# A nanobody on the helical surface of tubulin-specific chaperone A

The starting design is a nanobody (VHH) of 125 residues that rests its CDR2 and CDR3 loops against the helices of its target, tubulin-specific chaperone A. All structures and outcomes described here are computed predictions, and none has been measured at the bench.

Target sequence: MSAEARQLKIKTGVVKRLAKEITMYQKEAEKQQARIQNLIDTGADEHDVRKQKEVLQESLVMIPDTQRRLQEAFADLEEFTQTVTDLKETPEFEAASAILEEARPQLSAEY

Starting nanobody: QVQLVESGGGSVQAGGSLRLSCAASGNASSLKYMGWFRQGPGKEREGVASINREFDVTYYTDSVKGRFTISQDNAKNTIYLQMNSLKPEDTAMYFCAGGSGKNIVSVEESYFSYWGRGTQVTVSS

Predicted complex (target, then binder):
């Protein structure tokens, strides 16, 4: 494996992990909201509801933090693919292209 | 299209309190989160507090934790900033901001697309 193909694999992995982390935080926030609603519906103490909202807050804060890191990693990978066009037919280049396409919608705060 | 209008600014002595309001109009239901930012004399604009409207979850910058409280009245499309124990360092133009899209909470300016014109808060020693 060439040094450039190894760099493609590394940069692809960073983008893939960050994109997955965003999805994980979104799913966790949904679960945490459902738990909070159940506490409210069953008459739980206000203190317990507030504690669970602090956990939810951590998940909601992590989404924009992770999006910022994803934007940087995405730009790094995208720029690198433009410098190694002679690797277009490698599995590493194909994987990089695929993750760039898959992750692009997650770069926007509005999506 | 969303319009944000701040009110409640003014002058107060150190240790005092003020309550800011921000009413959203137009397509206000599209706003998923709202927040307060401020810009002091000769300083860059910085985040103060934000609230996710659906989850009613708040976030504060460290310099205001325990002193400021953000809250909302979604029936009125309005958020508030209760500012207690005010310090001269809190002197700034305070801006209401709103964002749409995913359910998040943030004090990073880039996540906010809608901005009010601001209300001045002046804290004298």
């Amino acid at each position: 494996m060439s040094a450039e193909a190894r760099q493609l694999k590394i940069k692809t992995g960073v983008v893939k992990r960050l994109a997955k982390e965003i999805t994980m935080y979104q799913k966790e926030a949904e679960k945490q909201q459902a738990r909070i609603q159940n506490l409210i519906d069953t008459g739980a103490d206000e203190h317990d509801v507030r504690k669970q909202k602090e956990v939810l807050q951590e998940s909601l804060v992590m989404i924009p933090d992770t999006q910022r890191r994803l934007q940087e990693a995405f730009a790094d990978l995208e720029e690198f693919t433009q410098t190694v066009t002679d690797l277009k037919e490698t599995p590493e280049f194909e994987a990089a292209s695929a993750i760039l396409e898959e992750a692009r919608p997650q770069l926007s705060a509005e999506y | 299209q969303v319009q944000l209008v701040e009110s409640g600014g003014g002058s107060v002595q150190a240790g005092g309190s003020l309550r800011l309001s921000c009413a959203a109009s137009g397509n206000a239901s599209s706003l998923k989160y709202m927040g307060w930012f401020r810009q002091g004399p000769g300083k860059e604009r910085e985040g103060v507090a934000s609230i996710n409207r659906e989850f009613d979850v708040t976030y504060y910058t460290d310099s205001v934790k325990g002193r400021f409280t953000i809250s909302q009245d979604n029936a009125k499309n309005t958020i508030y900033l209760q500012m207690n124990s005010l310090k001269p360092e809190d002197t700034a133009m305070y801006f209401c901001a709103g964002g749409s899209g995913k359910n998040i909470v943030s004090v990073e300016e880039s996540y906010f697309s809608y901005w009010g014109r601001g209300t001045q808060v002046t804290v004298s020693s």

Residues are numbered sequentially along each chain, without an antibody numbering scheme. In CDR2, F55 lies against target Q33, L56 and L60, and D56 forms a salt bridge with target K53. Binder N52, V57 and Y59 together cover target L56, Q57, L60 and V61. CDR3 continues along the helix, with V105 on target L60 and V61, I104 on I63 and P64, and S106 on P64. Both chains have a Y111: the binder's rests on target P64 and hydrogen-bonds to its backbone, while the target's meets binder K102.

Each mutant is made from, and compared with, the best design so far, called the baseline. Substitutions always refer to the binder.

## CDR3 and the nonpolar stretch of helix

The mutant G101->Q underperforms the starting design in silico. The original glycine in CDR3 only grazes target E110. Glutamine offers more reach at the cost of backbone freedom, but the mutant cannot be placed reliably on the target, so the contacts do not explain the loss.

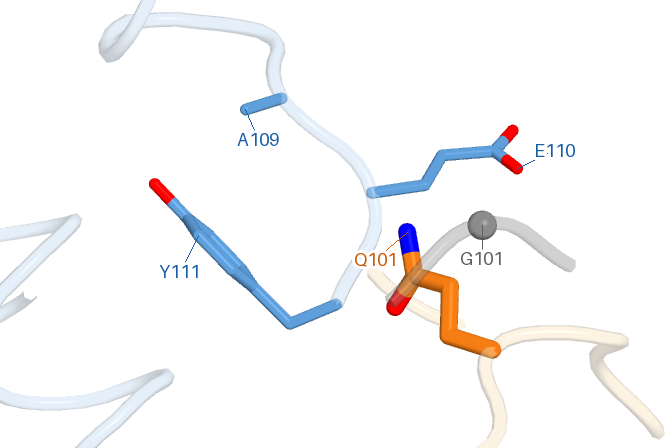
G101->Q is shown near target A109, E110 and Y111, with the old side chain in gray, the new one in orange and target residues in blue. Here and below, any dashes link polar atoms that lie close in one sampled model; the text goes by what most predictions agree on, which may be fewer bonds.

N52->Y/I104->W/S106->I also underperforms. In the baseline, these binder residues cover the nonpolar surface formed by target L60, I63 and P64. All three replacements are larger, and no dependable arrangement of the complex emerges. Crowding is plausible, although it cannot be assigned to any one substitution.

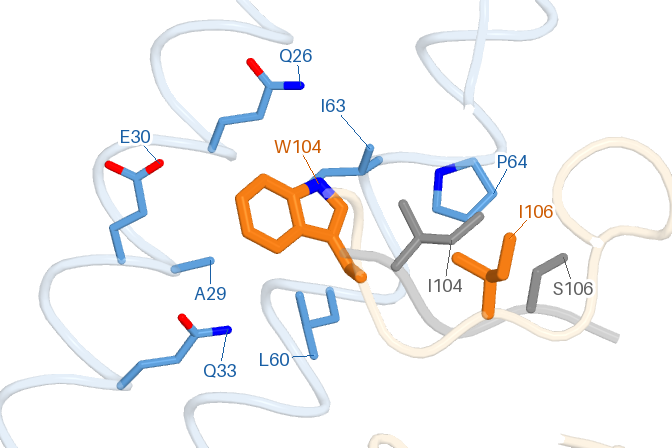
I104->W/S106->I is shown with target residues including Q33, L60, I63 and P64.

With V105->L, the design underperforms in silico, leaving the starting sequence as the baseline. Valine sits on target L60 and V61, and leucine keeps its hydrophobic character while extending it by a carbon. The change looks chemically suitable, yet the mutant's position is uncertain and the cause remains unclear.

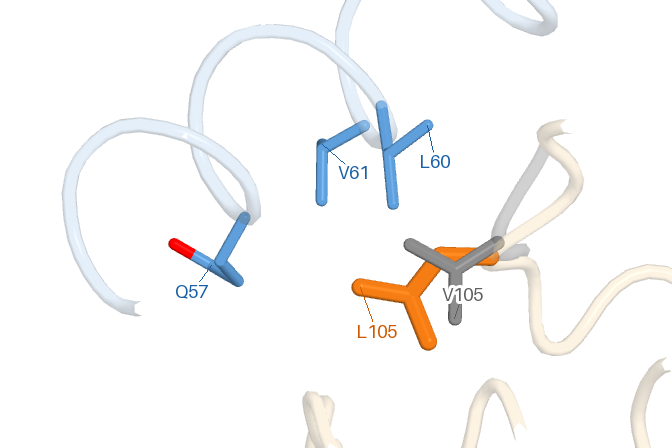
V105->L is shown beside target Q57, L60 and V61.

The combination G101->Q/V105->L/S106->T outperforms the starting design in silico and becomes the baseline. Q101 rests on target A109, where glycine only skimmed E110. L105 retains target L60 and V61 and also reaches Q57, while T106 stays on P64. Elsewhere, binder V57 gives up target Q57 and L60, and I104 gives up I63.

Two of these substitutions are unfavorable alone. The added methyl group of threonine may help seat the loop so that they fit, but S106->T is not tested separately, and the gain belongs to the set.

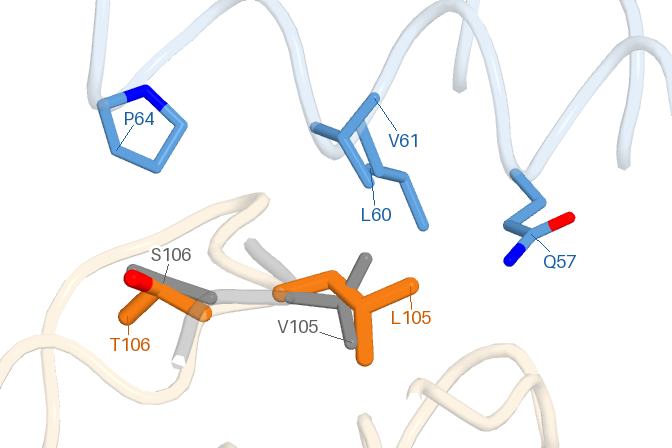
V105->L/S106->T is shown against target Q57, L60, V61 and P64.

## The CDR2 and CDR3 flanks

F55->I/D56->E underperforms the new baseline by a wide margin. Before the change, the F55 ring spans target Q33, L56 and L60, and D56 pairs with target K53; afterwards, the complex has no well-defined geometry. Hydrophobicity and charge are both conserved, which suggests that shape or reach matters at this end of CDR2.

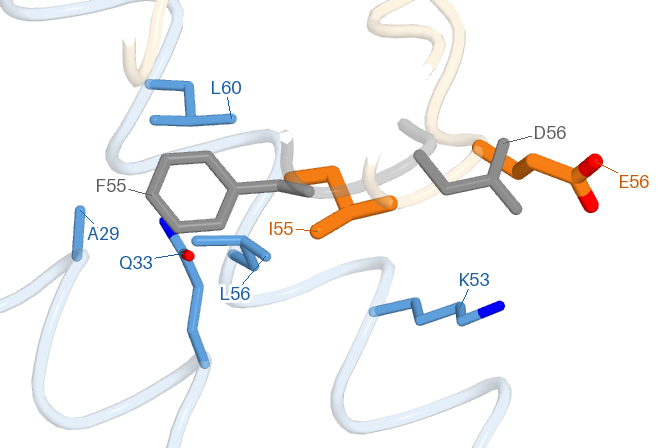
F55->I/D56->E is shown with target Q33, K53, L56 and L60.

In CDR3, N103->L/Y111->N underperforms in silico. L103 keeps the contact that asparagine makes with target Q26 and adds L60. Binder Y111, however, lies on target P64 and hydrogen-bonds to both its backbone and Q67, whereas the shorter N111 hardly reaches P64. Losing these interactions may outweigh the added nonpolar contact, though the two effects are not separated.

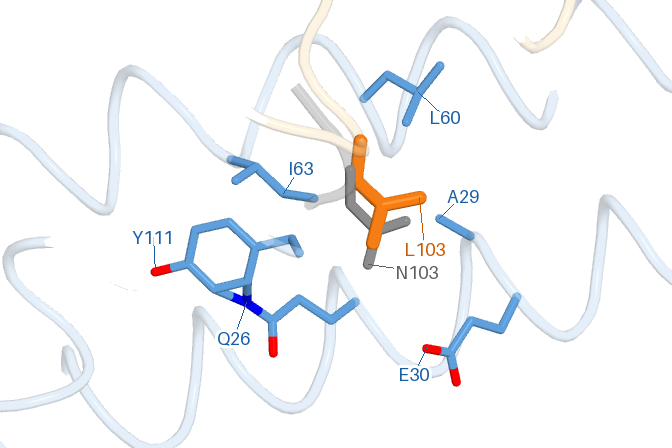
N103->L is shown among target residues including Q26, A29, E30 and L60.

Y59->I/E108->D outperforms the baseline in silico, and both substitutions are carried forward. In CDR2, the tyrosine's contact with target V61 gives way to an isoleucine contact with Q57. In CDR3, E108 is only marginally in touch with target R68, while D108 forms a salt bridge with it. A shorter acid can position its charge more favorably, but either substitution, or both, could account for the improvement.

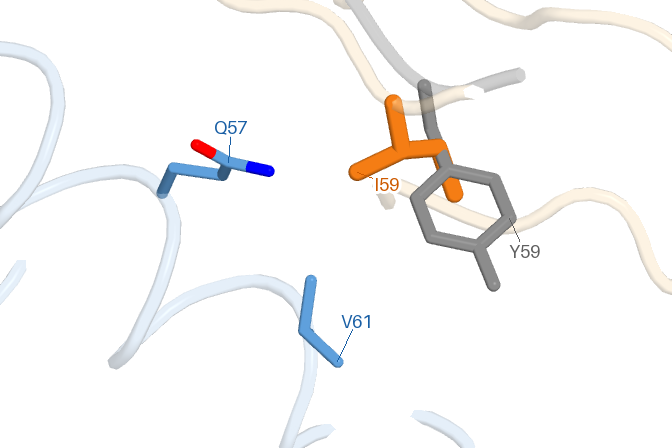
Y59->I is shown next to target Q57 and V61.

The single substitution Y111->V underperforms severely. Valine has neither the ring that covers target P64 nor a side-chain group able to hydrogen-bond near P64 and Q67, and the nanobody no longer settles into a credible position. Because nothing else changes, the result points directly to the importance of this binder tyrosine, probably for its combination of reach, flat surface and polarity.

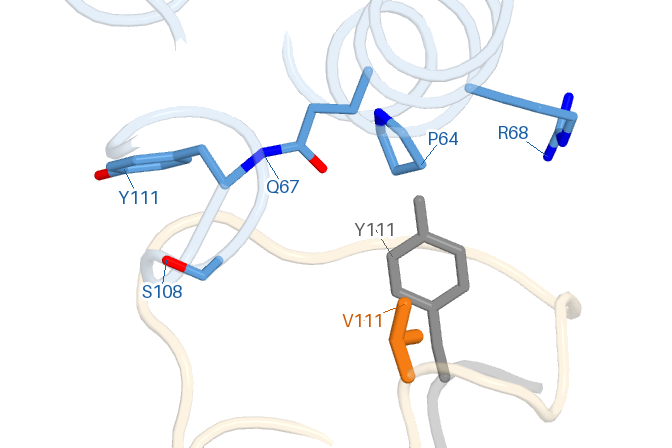
Binder Y111->V is shown with target P64, Q67 and R68.

## The central patch and its surroundings

L105->P/D108->Q/S110->D falls far below the baseline in silico. In the baseline, L105 covers target Q57, L60 and V61, D108 pairs with R68, and S110 has no persistent partner. The mutant cannot be positioned with confidence. Proline constrains the backbone and shortens the side chain, glutamine removes the salt bridge's negative charge, and aspartate adds a charge nearby; any of these may contribute.

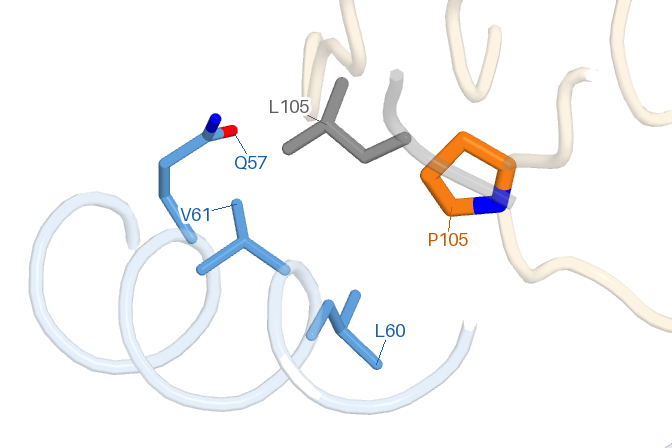
L105->P is shown against target Q57, L60 and V61.

For F55->M/L105->Q/Y111->L, the result is again a large underperformance. The original residues span the site, with F55 on target Q33, L56 and L60, L105 on the L60 and V61 patch, and binder Y111 at P64 and Q67. No trustworthy new contacts can be read. Removing two aromatic rings while making the center polar plausibly disturbs several supports at once.

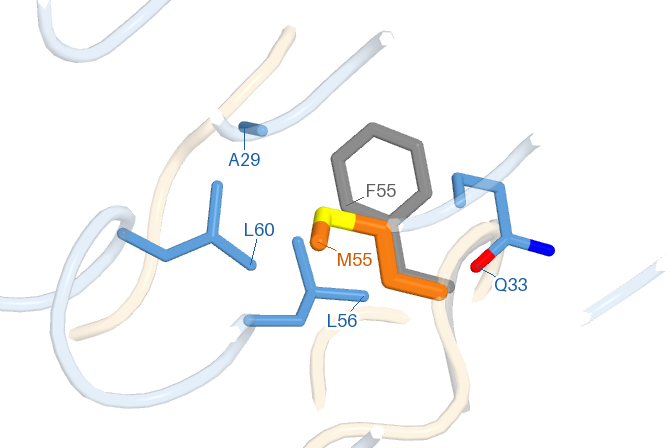
F55->M is shown near target Q33, L56 and L60, with the mutant superimposed on the baseline's pose.

V57->S/T106->A/Y111->F likewise underperforms heavily in silico. V57 by now rests on target K53 and L56, and T106 on P64, and both replacements offer less nonpolar surface. Phenylalanine keeps the ring of binder Y111 but lacks its hydrogen-bonding hydroxyl. The mutant's placement is unresolved, so a need for that hydroxyl is possible but not established.

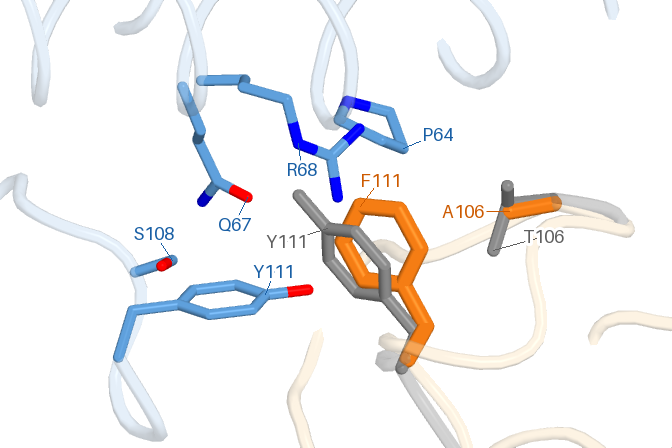
T106->A/Y111->F is shown near target P64, Q67 and R68, with the mutant overlaid on the baseline's pose.

## CDR2 and the surface between target Q33 and L60

N52->Y outperforms the baseline in silico by a large margin and is carried forward. N52, which touches target L60 in the starting design, has no stable contact by this stage. Tyrosine reaches both Q33 and L60 and hydrogen-bonds to Q33, so its ring and hydroxyl appear well matched to this partly polar, partly hydrophobic surface.

Its neighbors rearrange as well. Binder F55 leaves target L56 and L60 for I36 and I40 and gains a backbone hydrogen bond to K53, while the salt bridge from binder D56 to K53 disappears. The earlier mutant containing N52->Y carries two other bulky substitutions on a different baseline, and either difference could explain the contrast.

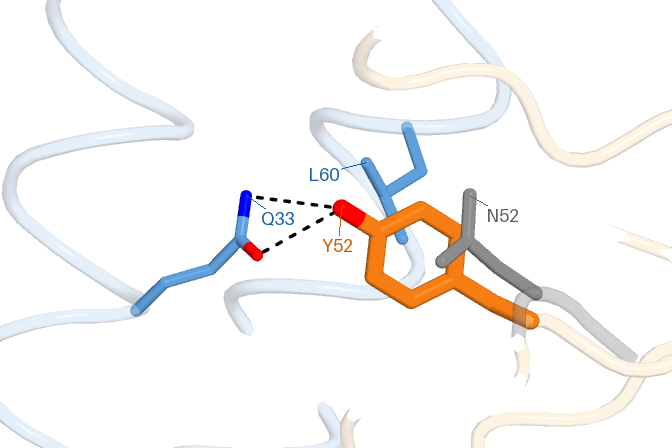
N52->Y is shown with target Q33 and L60.

Against this baseline, F55->R/L105->I/T106->W greatly underperforms. F55 now lies along target Q33, I36, Q37 and I40, with L105 on L60 and V61 and T106 on P64. The mutant yields no reliable complex. A charge beside the target isoleucines, altered branching at the center and a bulky indole at P64 are all possible liabilities.

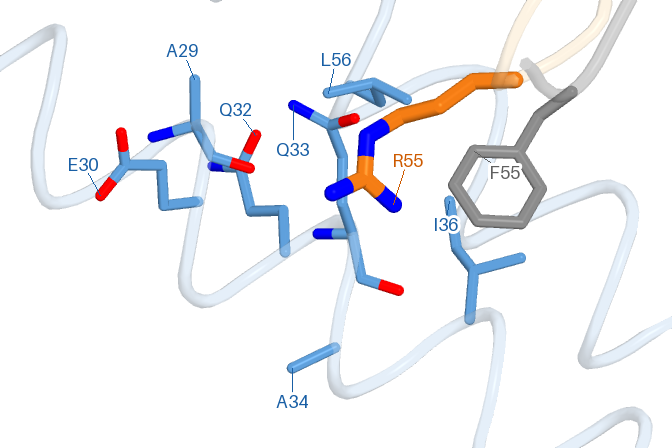
F55->R is shown near target E30, Q33 and I36, with the mutant superimposed on the baseline's pose.

The mutant T58->I/I59->V/L105->Q underperforms in silico. I58 preserves the backbone hydrogen bond to target Q57, and V59 touches Q57 as isoleucine does. Q105 remains on target L60 and V61 and even adds a hydrogen bond between its backbone and that of L60. The contacts alone therefore do not explain the decline, although holding a polar amide against a hydrophobic patch may carry a cost.

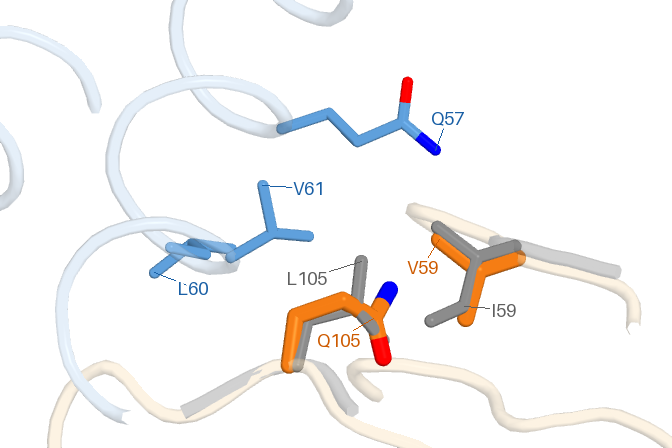
I59->V/L105->Q is shown beside target Q57, L60 and V61.

## CDR3 and the target's C-terminal tail

S110->G performs about level with the baseline in silico and is not retained. Serine only brushes target Y111, and glycine makes similarly faint contact with target A109 and Y111. This peripheral side chain seems to contribute little.

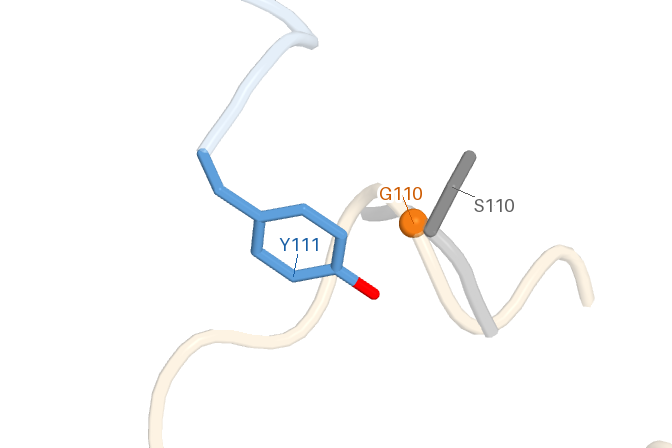
S110->G is shown near target Y111.

Q101->S/S110->G/Y111->N underperforms by a wide margin. Q101 rests on target E110 in the baseline, whereas S101 and G110 have no lasting contacts. N111 loses the tyrosine's interactions with target P64 and Q67 and merely skims E110, and binder N103 loses a hydrogen bond to target Q26. Since S110->G is neutral alone, the other substitutions are likelier causes, in keeping with the other losses seen when binder Y111 is replaced.

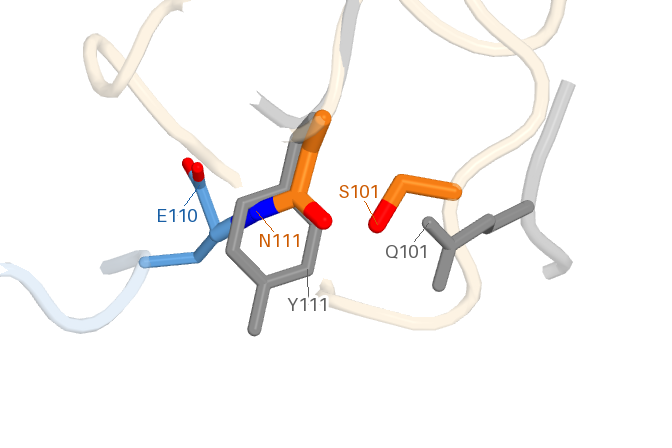
Q101->S/Y111->N is shown with target E110, with the baseline binder laid onto the mutant's pose.

## The interface as a whole

The best design carries N52->Y/Y59->I/G101->Q/V105->L/S106->T/E108->D. It far outperforms the starting design in silico, and its interface is predicted with confidence.

Final nanobody: QVQLVESGGGSVQAGGSLRLSCAASGNASSLKYMGWFRQGPGKEREGVASIYREFDVTIYTDSVKGRFTISQDNAKNTIYLQMNSLKPEDTAMYFCAGGSQKNILTVDESYFSYWGRGTQVTVSS

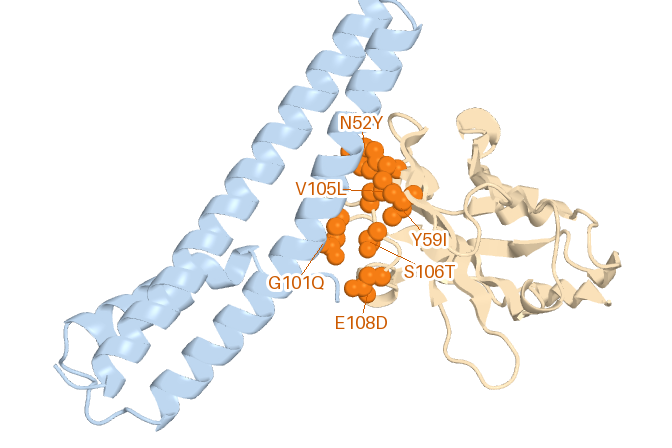
The whole final complex is shown with the target in pale blue, the binder in pale orange and the side chains that differ from the start as orange spheres.

The predictions favor a binder that covers the target's nonpolar stretch and flanks it with aromatic residues. At the center, moderately sized side chains suit the surface: I104 on target I63 and P64, L105 on L60 and V61, and T106 on P64. Leucine is favored in the company of Q101 and T106, but not alone. On one flank, Y52 bridges target Q33 and L60 while F55 extends to I36 and I40. On the other, binder Y111 provides a ring and hydrogen bonds at P64 and Q67, and every mutant that replaces it underperforms.

The rim is largely polar. Binder V57, T58 and I59 surround target Q57, K102 pairs with E30, N103 hydrogen-bonds to Q26 and Q33, and S100 and Q101 engage E110. The salt bridges to target K53 and R68 appear less essential, as neither is among the final design's main contacts.

For predicted binding, the clearest change to avoid is replacing binder Y111. The predictions also disfavor combinations that remove the F55 ring, put proline or glutamine at binder position 105, or add large side chains at 104 and 106. These preferences depend on context, since a substitution that accompanies a loss in one background can be part of a gain in another.